# Mutational analysis of an antibody Fv modelled against 6-carboxy-5,6,7,8-tetrahydropterin synthase

The starting design is an antibody Fv that sits on a patch of loops and helices of 6-carboxy-5,6,7,8-tetrahydropterin synthase from Weissella. All structures and effects on binding described here are computed by a predictive model, and none is measured.

Target sequence: MEARYRLKFYINAYHFIRWQGHDGAVHPHTWEIVSDFSCLTDEEVPFTDYEKKIGTFLAQYDGQVLNDVPPFDQINPTVENFATEIFQRLRVHPELIGAHVMLEKLEVSEGPTRSYILMNID

Starting design: VH: EVKLLESGGGLVQPGGSQKLSCAASGFTFSNYRASWVRQAPGKGLEWIGEIGLLSLYINYTPSLKDKFIISRDNAKNTLYLQMSKVRSEDTALYYCARRDLSPFDYWGQGTTLTVSS VL: DIVMTQAAFSNPVTLGTSASISCRSSKSVEYGNRLPYLYWYLQKPGQSPQLLIYQASKRASGVPDRFSSSGSGTDFTLRISRVEAEDVGVYYCAQLLEPPYTFGGGTKLEIK

Backbone model:
Amino acid sequence: MEARYRLKFYINAYHFIRWQGHDGAVHPHTWEIVSDFSCLTDEEVPFTDYEKKIGTFLAQYDGQVLNDVPPFDQINPTVENFATEIFQRLRVHPELIGAHVMLEKLEVSEGPTRSYILMNID
Amino acid sequence: EVKLLESGGGLVQPGGSQKLSCAASGFTFSNYRASWVRQAPGKGLEWIGEIGLLSLYINYTPSLKDKFIISRDNAKNTLYLQMSKVRSEDTALYYCARRDLSPFDYWGQGTTLTVSS
Amino acid sequence: DIVMTQAAFSNPVTLGTSASISCRSSKSVEYGNRLPYLYWYLQKPGQSPQLLIYQASKRASGVPDRFSSSGSGTDFTLRISRVEAEDVGVYYCAQLLEPPYTFGGGTKLEIK
Repeated sequence: MEARYRLKFYINAYHFIRWQGHDGAVHPHTWEIVSDFSCLTDEEVPFTDYEKKIGTFLAQYDGQVLNDVPPFDQINPTVENFATEIFQRLRVHPELIGAHVMLEKLEVSEGPTRSYILMNID
Repeated sequence: EVKLLESGGGLVQPGGSQKLSCAASGFTFSNYRASWVRQAPGKGLEWIGEIGLLSLYINYTPSLKDKFIISRDNAKNTLYLQMSKVRSEDTALYYCARRDLSPFDYWGQGTTLTVSS
Repeated sequence: DIVMTQAAFSNPVTLGTSASISCRSSKSVEYGNRLPYLYWYLQKPGQSPQLLIYQASKRASGVPDRFSSSGSGTDFTLRISRVEAEDVGVYYCAQLLEPPYTFGGGTKLEIK
């Protein structure tokens, strides 16, 4: 039997997308970030610790224009690039989420009807 | 055509205050971060600080943080540098520059601040 | 603070020959080991700085293809093939990864 835990996070951030000499207007979203994680031990799930660590990581974006926050000052802050950055940072840096948990899947939405999903298939 | 024009320089006594302006035209100023950079006579370039698109992010070289305030007015396409407690070491040519994917791709011509006794 | 190091002078060069200018940073200027925040600027005599190279290797708009740049991590080199009289000036490298953003001291290029 395979089980995972899910926590949802919400941040408010502006962004816009640049296209070959044509820029969109800066606009806000409430971003939904859904994380599915597994515990690497049989101990009780550290929801409060995980929530605090992920929340601290996401705080760099909250209330900001994503285009002002690295790497989005050099690449477009699309939902795909934003999701990819969050997923990669949290998977490569266990100190950001805790050494005894593993981020298995991340879903990022800029609105209620569309999302981008990244997962580890291993 | 992208243009940045600094103004407000001149002669200032030590301990005094001065406000520099940078007028932007030919582009959507509100879509760009903006920076102040200075160059003392015969010296290299020194970054002073930057301000984000909606003024939600402002950062400074730490040694200048207590003396200089960067602001912007997107409705007027203008960047500002408020300087206080100026000293002789603040004598320099002050540039504004915009930042996007090609950082500091356009600079103004600069405005000179001279701090004299 | 990330320190950017350049030699203050390159030897005077003969028109039409190649020049190289080195830049070293005190720590990596690559975000996530993949995205370089390394830039080259030219300040011609009496002029404002102008952008030559962004993201370590990409030429800015209007910059001739005789300018190129290579390097990664902490070591970067600007190369100018077929040096022309208009190339005279001071070349600065800069990192824009971590505030405070920092410039090298500049390397002066002179024509013989």

Numbering is sequential along each chain and follows no antibody scheme. Binder residues carry the prefix VH or VL, and unprefixed residues belong to the target.

VH Leu53, VH Leu54 and VH Leu56 cover a largely hydrophobic surface formed by Tyr14, Phe16 and Val65. VH Arg33 forms salt bridges with Asp68 and Asp73, and VH Arg99 also pairs with Asp73. The light chain, mainly through CDR-L1, spans Pro70, Pro71, Asp73, Gln74, Glu85 and Arg89.

## Round 1

VH Leu53 to Asn is combined with VL Arg34 to Ile. The CDR-H2 leucine packs against Phe16 and Val65 and hydrogen-bonds to Asp68 through its backbone, while the CDR-L1 arginine pairs with Glu85.

The combination is predicted to be damaging. VH Asn53 only grazes its three neighbours, and VL Ile34 has no stable partner. A polar amide probably suits the hydrophobic patch poorly, although either loss could contribute.

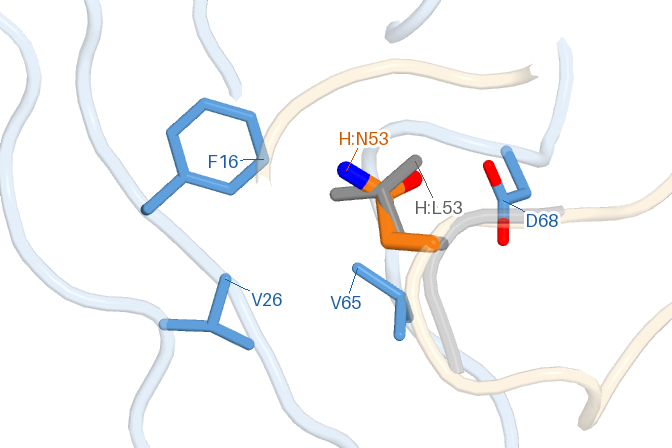
VH Leu53 to Asn beside Phe16, Val65 and Asp68, with the old side chain gray, the new one orange and target residues blue. The close-ups each come from a single predicted structure, whose polar contacts are dashed; the text goes by what most predictions agree on, which may be fewer bonds.

## Round 2

The mutations are VH Asn31 to Val and VH Leu56 to His. The CDR-H1 asparagine rests on Phe16 and makes a backbone hydrogen bond to Arg18, and the CDR-H2 leucine lies against Tyr14.

This pair is predicted to be severely damaging. The Fv has no reliable placement on the target, so contacts cannot explain the result.

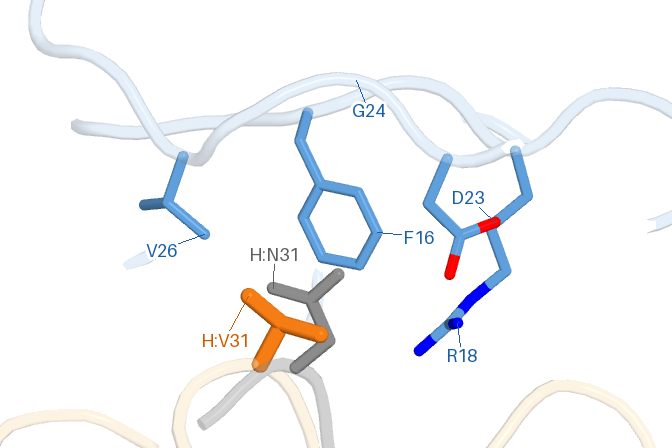
VH Asn31 to Val, superposed on the earlier pose, near Phe16, Arg18 and Asp23.

## Round 3

This round combines VH Leu56 to Glu, VH Tyr57 to Phe and VH Leu101 to Ser. The original residues respectively pack on Tyr14, brush Gln64 and Asp68, and reach from CDR-H3 to Arg18 and Gln74.

The predicted damage is large. VH Glu56 contacts Val65 but brings negative charge close to Asp68, which VH Phe57 now touches. VH Ser101 keeps Gln74 and adds a backbone hydrogen bond with Asp73, but loses Arg18. Despite new contacts elsewhere, VH Leu53 releases Val65 and Asp68. Charge repulsion and reduced packing are plausible causes.

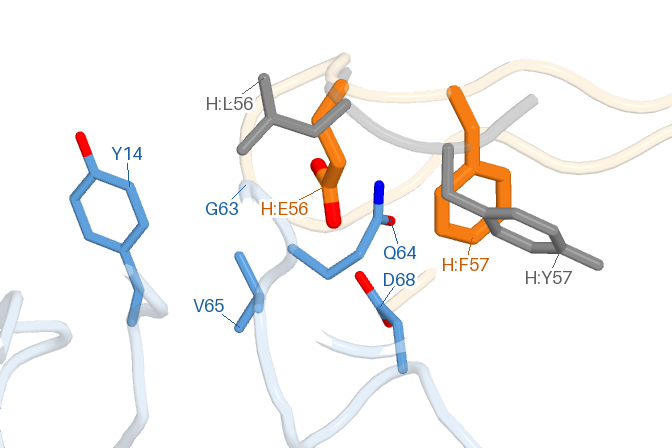
VH Leu56 to Glu and VH Tyr57 to Phe near Tyr14, Val65 and Asp68.

## Round 4

VH Tyr57 to Phe recurs, with VL Arg34 to Lys and VL Tyr37 to Gln. The first residue is marginal to the interface and the second pairs with Glu85. The third, in CDR-L1, packs against Asp73 and Gln74 and hydrogen-bonds to Asp73.

Together they are predicted to be highly damaging, and the binding pose becomes uncertain. Loss of the aromatic ring at VL position 37 is a possible but untested explanation.

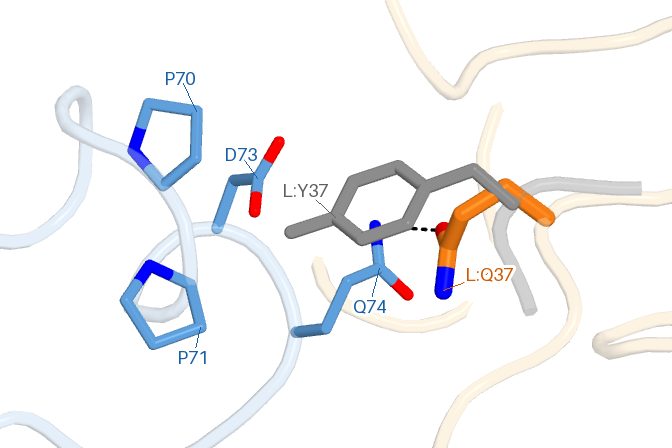
VL Tyr37 to Gln beside Pro70, Asp73 and Gln74.

## Round 5

VH Gly52 to Leu enlarges a CDR-H2 residue in faint contact with Asp68. VL Tyr37 to Trp replaces the phenol that bonds to Asp73 and leans on Gln74.

The model again predicts severe damage and gives no dependable pose. Both side chains grow, so crowding is conceivable, but no contacts confirm it.

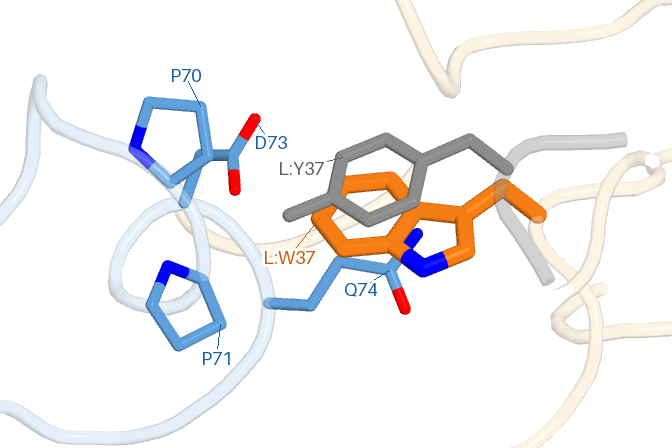
VL Tyr37 to Trp near Pro70, Asp73 and Gln74.

## Round 6

The single mutation VH Tyr57 to Arg replaces a ring that only skims Gln64 and Asp68.

It is predicted to be advantageous, and the variant becomes the running best. VH Arg57 packs against Asp68. No salt bridge appears, but positive charge probably complements this acidic region.

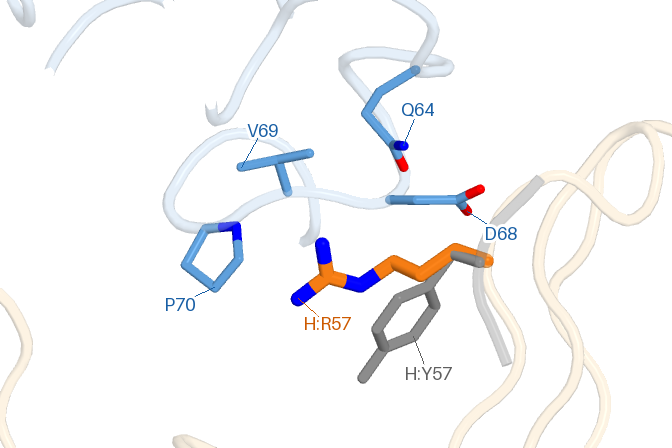
VH Tyr57 to Arg beside Gln64 and Asp68.

## Round 7

VH Tyr32 to Arg, VH Leu53 to Ile and VH Leu101 to Trp enter together. The CDR-H1 tyrosine lightly touches Arg18. VH Leu53 contacts Phe16, Val65 and Asp68, and VH Leu101 contacts Arg18 and Gln74.

The set is predicted to be advantageous, and all three mutations join the running best. VH Arg32 forms a salt bridge with Asp23, although it lies near the like-charged Arg18. VH Ile53 keeps Val65 and Asp68 but leaves Phe16. VH Trp101 spreads across Arg18, Asp73, Gln74, Ile75 and Asn76. The broad indole surface may help, but its share cannot be separated.

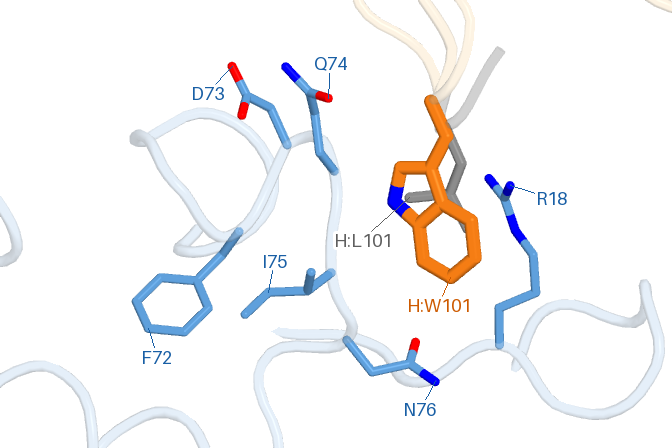
VH Leu101 to Trp with Arg18, Asp73, Gln74, Ile75 and Asn76.

## Round 8

VH Asn31 to Trp alters a residue that now packs on Phe16 and hydrogen-bonds to Asp23.

On its own, this mutation is predicted to be damaging. The indole lies along Asp23, Gly24, Ala25 and Val26 but gives up both earlier interactions. The wider packing apparently does not replace the fit of a small polar residue.

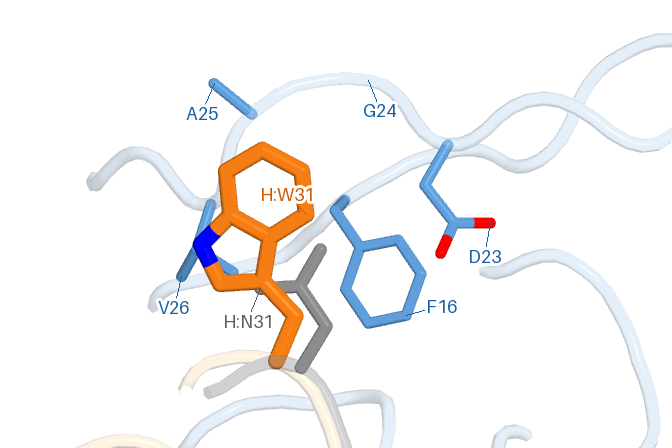
VH Asn31 to Trp near Phe16 and the loop from Asp23 to Val26.

## Round 9

VL Tyr37 to Phe and VL Tyr39 to Phe remove two hydroxyl groups. The tyrosines hydrogen-bond to Asp73 and Gln74, respectively, and VL Tyr37 also packs on Pro70, Asp73 and Gln74.

The change is predicted to be strongly damaging. VL Phe37 retains its packing, VL Phe39 scarcely reaches Gln74, and both hydrogen bonds disappear. Because the rings remain, at least one hydroxyl is likely to be important.

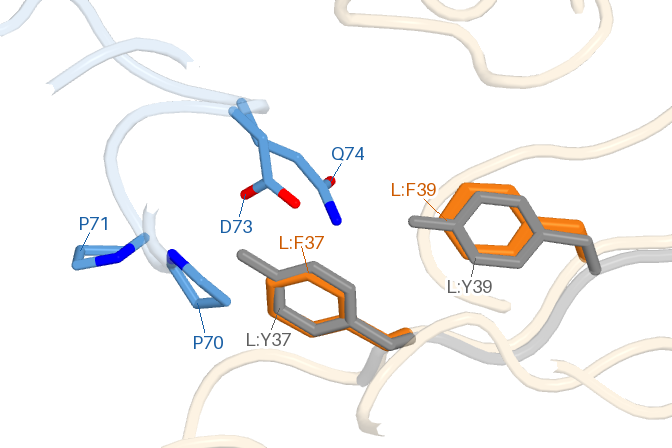
VL Tyr37 to Phe and VL Tyr39 to Phe beside Pro70, Asp73 and Gln74.

## Round 10

VH Asn31 to Tyr and VH Arg32 to Ile replace two partners of Asp23, a hydrogen-bond donor that also touches Phe16 and a salt-bridging arginine.

A damaging effect is predicted. VH Tyr31 packs on Phe16, Asp23 and Val26 and bonds to the Gly24 backbone, while VH Ile32 only brushes Arg18. Asp23 loses both polar interactions, which may outweigh the added packing.

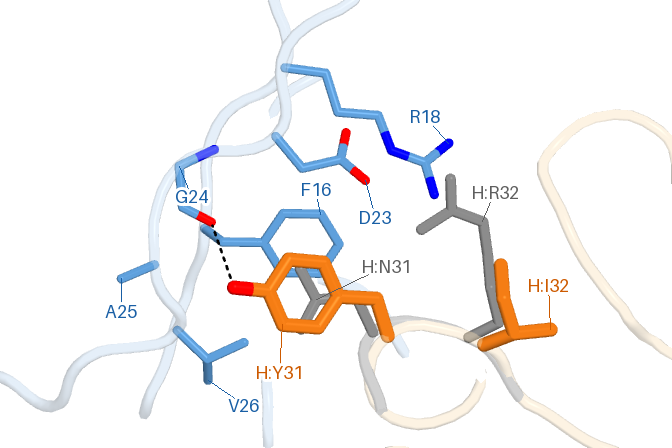
VH Asn31 to Tyr and VH Arg32 to Ile near Phe16, Arg18, Asp23 and Gly24.

## Round 11

VL Glu30 to Asp shortens a CDR-L1 residue with no persistent target contact.

The mutation is predicted to be tolerated, with essentially no change, and is not retained. VL Asp30 has the same charge and likewise stays clear of the target.

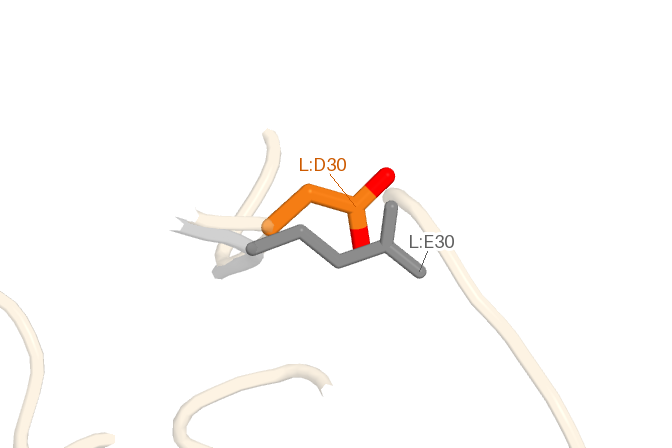
VL Glu30 to Asp, with no target residue close enough to draw.

## Round 12

The mutations are VH Asn31 to Asp, VH Ile53 to Ala and VH Trp101 to Asp. The original residues engage, in turn, Phe16 and Asp23, Val65 and Asp68, and Arg18 with the stretch from Asp73 to Asn76.

This variant is predicted to be very damaging and has no trustworthy pose. In the previous geometry, the new carboxylates would lie near Asp23 and Asp73, so repulsion may compound the loss of hydrophobic bulk.

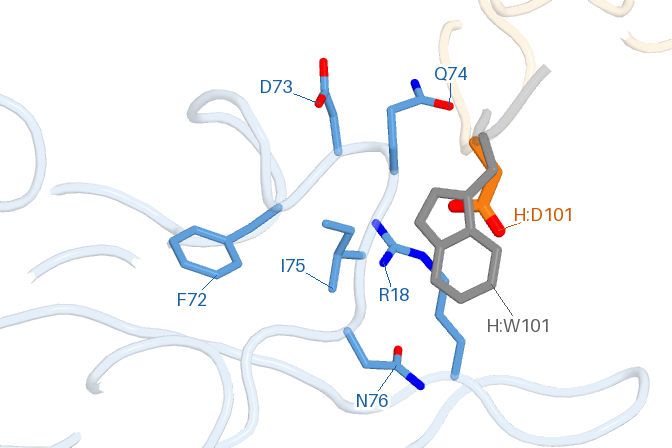
VH Trp101 to Asp near Arg18, Asp73, Gln74 and Ile75.

## Round 13

VH Pro103 to Ala changes a CDR-H3 residue without a lasting target contact, and VL Arg34 to Gly removes the salt bridge with Glu85.

The pair is predicted to be advantageous and enters the running best. Neither new residue holds a target contact. However, VH Ser102 gains packing and a backbone hydrogen bond with Asp73, and VH Ile53 regains Phe16. VH Asn31 loses Phe16, and VL Gln55 loses its hydrogen bond to Gln74.

Greater backbone freedom may let the loops settle more closely. The Glu85 salt bridge appears dispensable, which points to VH Asn53 as the likelier problem in round 1.

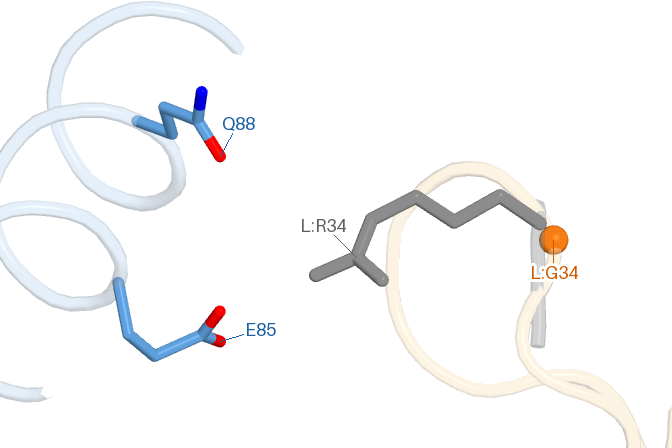
VL Arg34 to Gly near Glu85 and Gln88.

## Round 14

VH Trp101 to Tyr accompanies VL Tyr31 to Lys. The tryptophan covers Arg18, Asp73, Gln74 and Ile75. The CDR-L1 tyrosine packs on Pro70, Pro71, Glu85 and Arg89 and hydrogen-bonds to the last two.

These substitutions are predicted to be damaging. VH Tyr101 keeps only Arg18. VL Lys31 touches Pro70 and bonds to Gln60, but brings positive charge near Arg89. Reduced aromatic coverage and repulsion could both contribute.

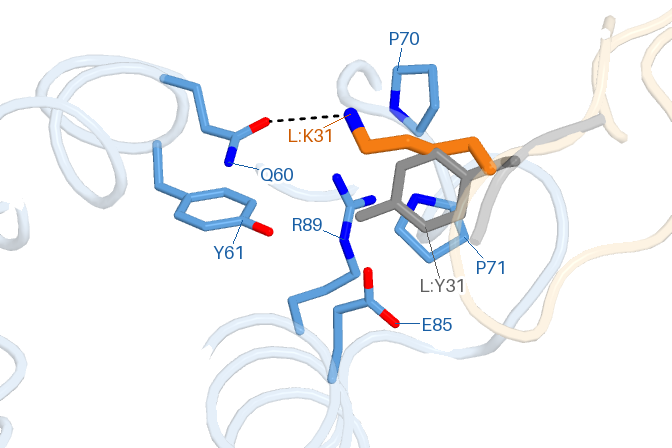
VL Tyr31 to Lys with Gln60, Pro70, Pro71, Glu85 and Arg89.

## Round 15

This round introduces VH Arg32 to His, VH Asp100 to Asn and VL Pro36 to Ile. The arginine pairs with Asp23 while lying near Arg18, the CDR-H3 aspartate pairs with Arg18, and the proline backbone bonds to Gln74.

The combination is predicted to be tolerated, leaving the running best unchanged. VH His32 loses Asp23, VH Asn100 hydrogen-bonds to Arg18, and VL Ile36 keeps the backbone bond. The salt bridge from VH Arg99 to Asp73 also disappears. Relief of repulsion at Arg18 and a new bond from VL Asn33 to Gln88 may offset these losses.

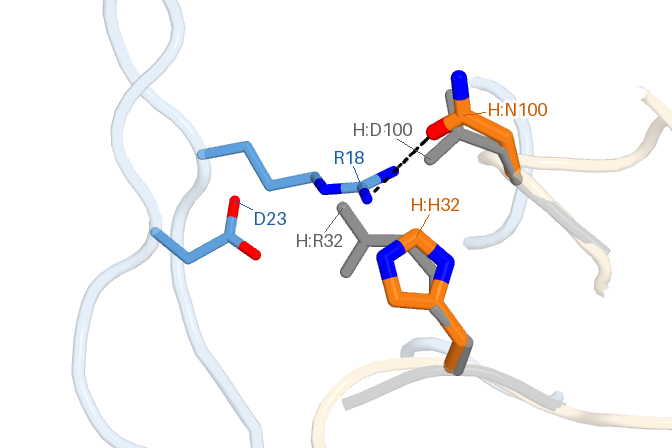
VH Arg32 to His and VH Asp100 to Asn beside Arg18 and Asp23.

## Round 16

VH Leu56 to Asn replaces a residue lying against Tyr14, and VL Pro36 to Tyr replaces one whose backbone bonds to Gln74.

Both together are predicted to be tolerated without a clear gain, and neither is kept. VH Asn56 exchanges Tyr14 packing for a hydrogen bond to the Gly63 backbone. VL Tyr36 preserves the Gln74 bond, suggesting that the side chain matters little there.

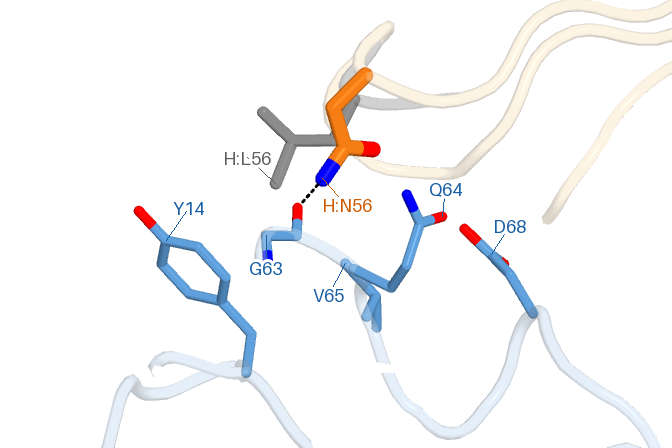
VH Leu56 to Asn near Tyr14, Gly63 and Val65.

## The best design

The overall best is the round 13 design, which has a confidently modelled interface and is predicted to be far better than the start. It carries VH Tyr32 to Arg, VH Leu53 to Ile, VH Tyr57 to Arg, VH Leu101 to Trp, VH Pro103 to Ala and VL Arg34 to Gly.

Final design: VH: EVKLLESGGGLVQPGGSQKLSCAASGFTFSNRRASWVRQAPGKGLEWIGEIGILSLRINYTPSLKDKFIISRDNAKNTLYLQMSKVRSEDTALYYCARRDWSAFDYWGQGTTLTVSS VL: DIVMTQAAFSNPVTLGTSASISCRSSKSVEYGNGLPYLYWYLQKPGQSPQLLIYQASKRASGVPDRFSSSGSGTDFTLRISRVEAEDVGVYYCAQLLEPPYTFGGGTKLEIK

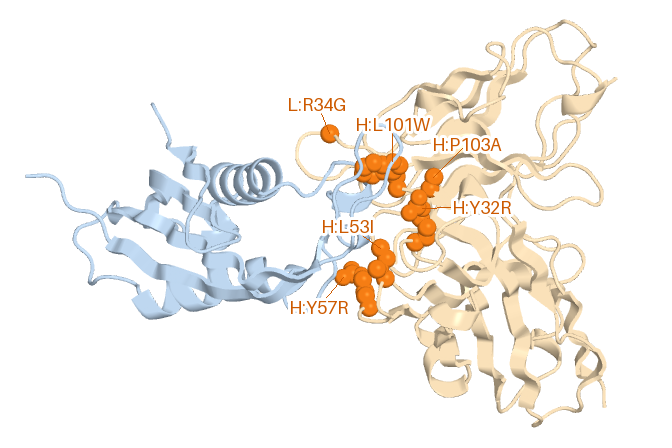
The whole final complex, with the target pale blue, the binder pale orange and side chains that differ from the start as orange spheres.

## What the target wants from a binder

The predictions favor a binder centred on Asp68, Asp73 and Gln74. VH Arg33 bridges both aspartates, VL Tyr37 and VL Tyr39 supply hydroxyls to Asp73 and Gln74, and VH Ser102 bonds to that same pair. Arginine is favored at VH position 57, although it has no steady contact in the final model.

Around this centre, the models favor aliphatic residues at VH positions 53 and 54 over Tyr14, Phe16 and Val65, and tryptophan at VH position 101 between Arg18 and Gln74. They also favor asparagine at VH position 31 beside Asp23 and tyrosine at VL position 31 between Pro70 and Arg89. Alanine at VH position 103 and glycine at VL position 34 are favored as a pair, while VH positions 32, 56 and 100 and VL positions 30 and 36 accept some variation.

The predictions disfavor removing both light-chain hydroxyls or placing tryptophan at VH position 31. On the weaker evidence of combined mutations, they also disfavor acids near the target's aspartates, lysine beside Arg89, and small or polar replacements at VH positions 53 and 101.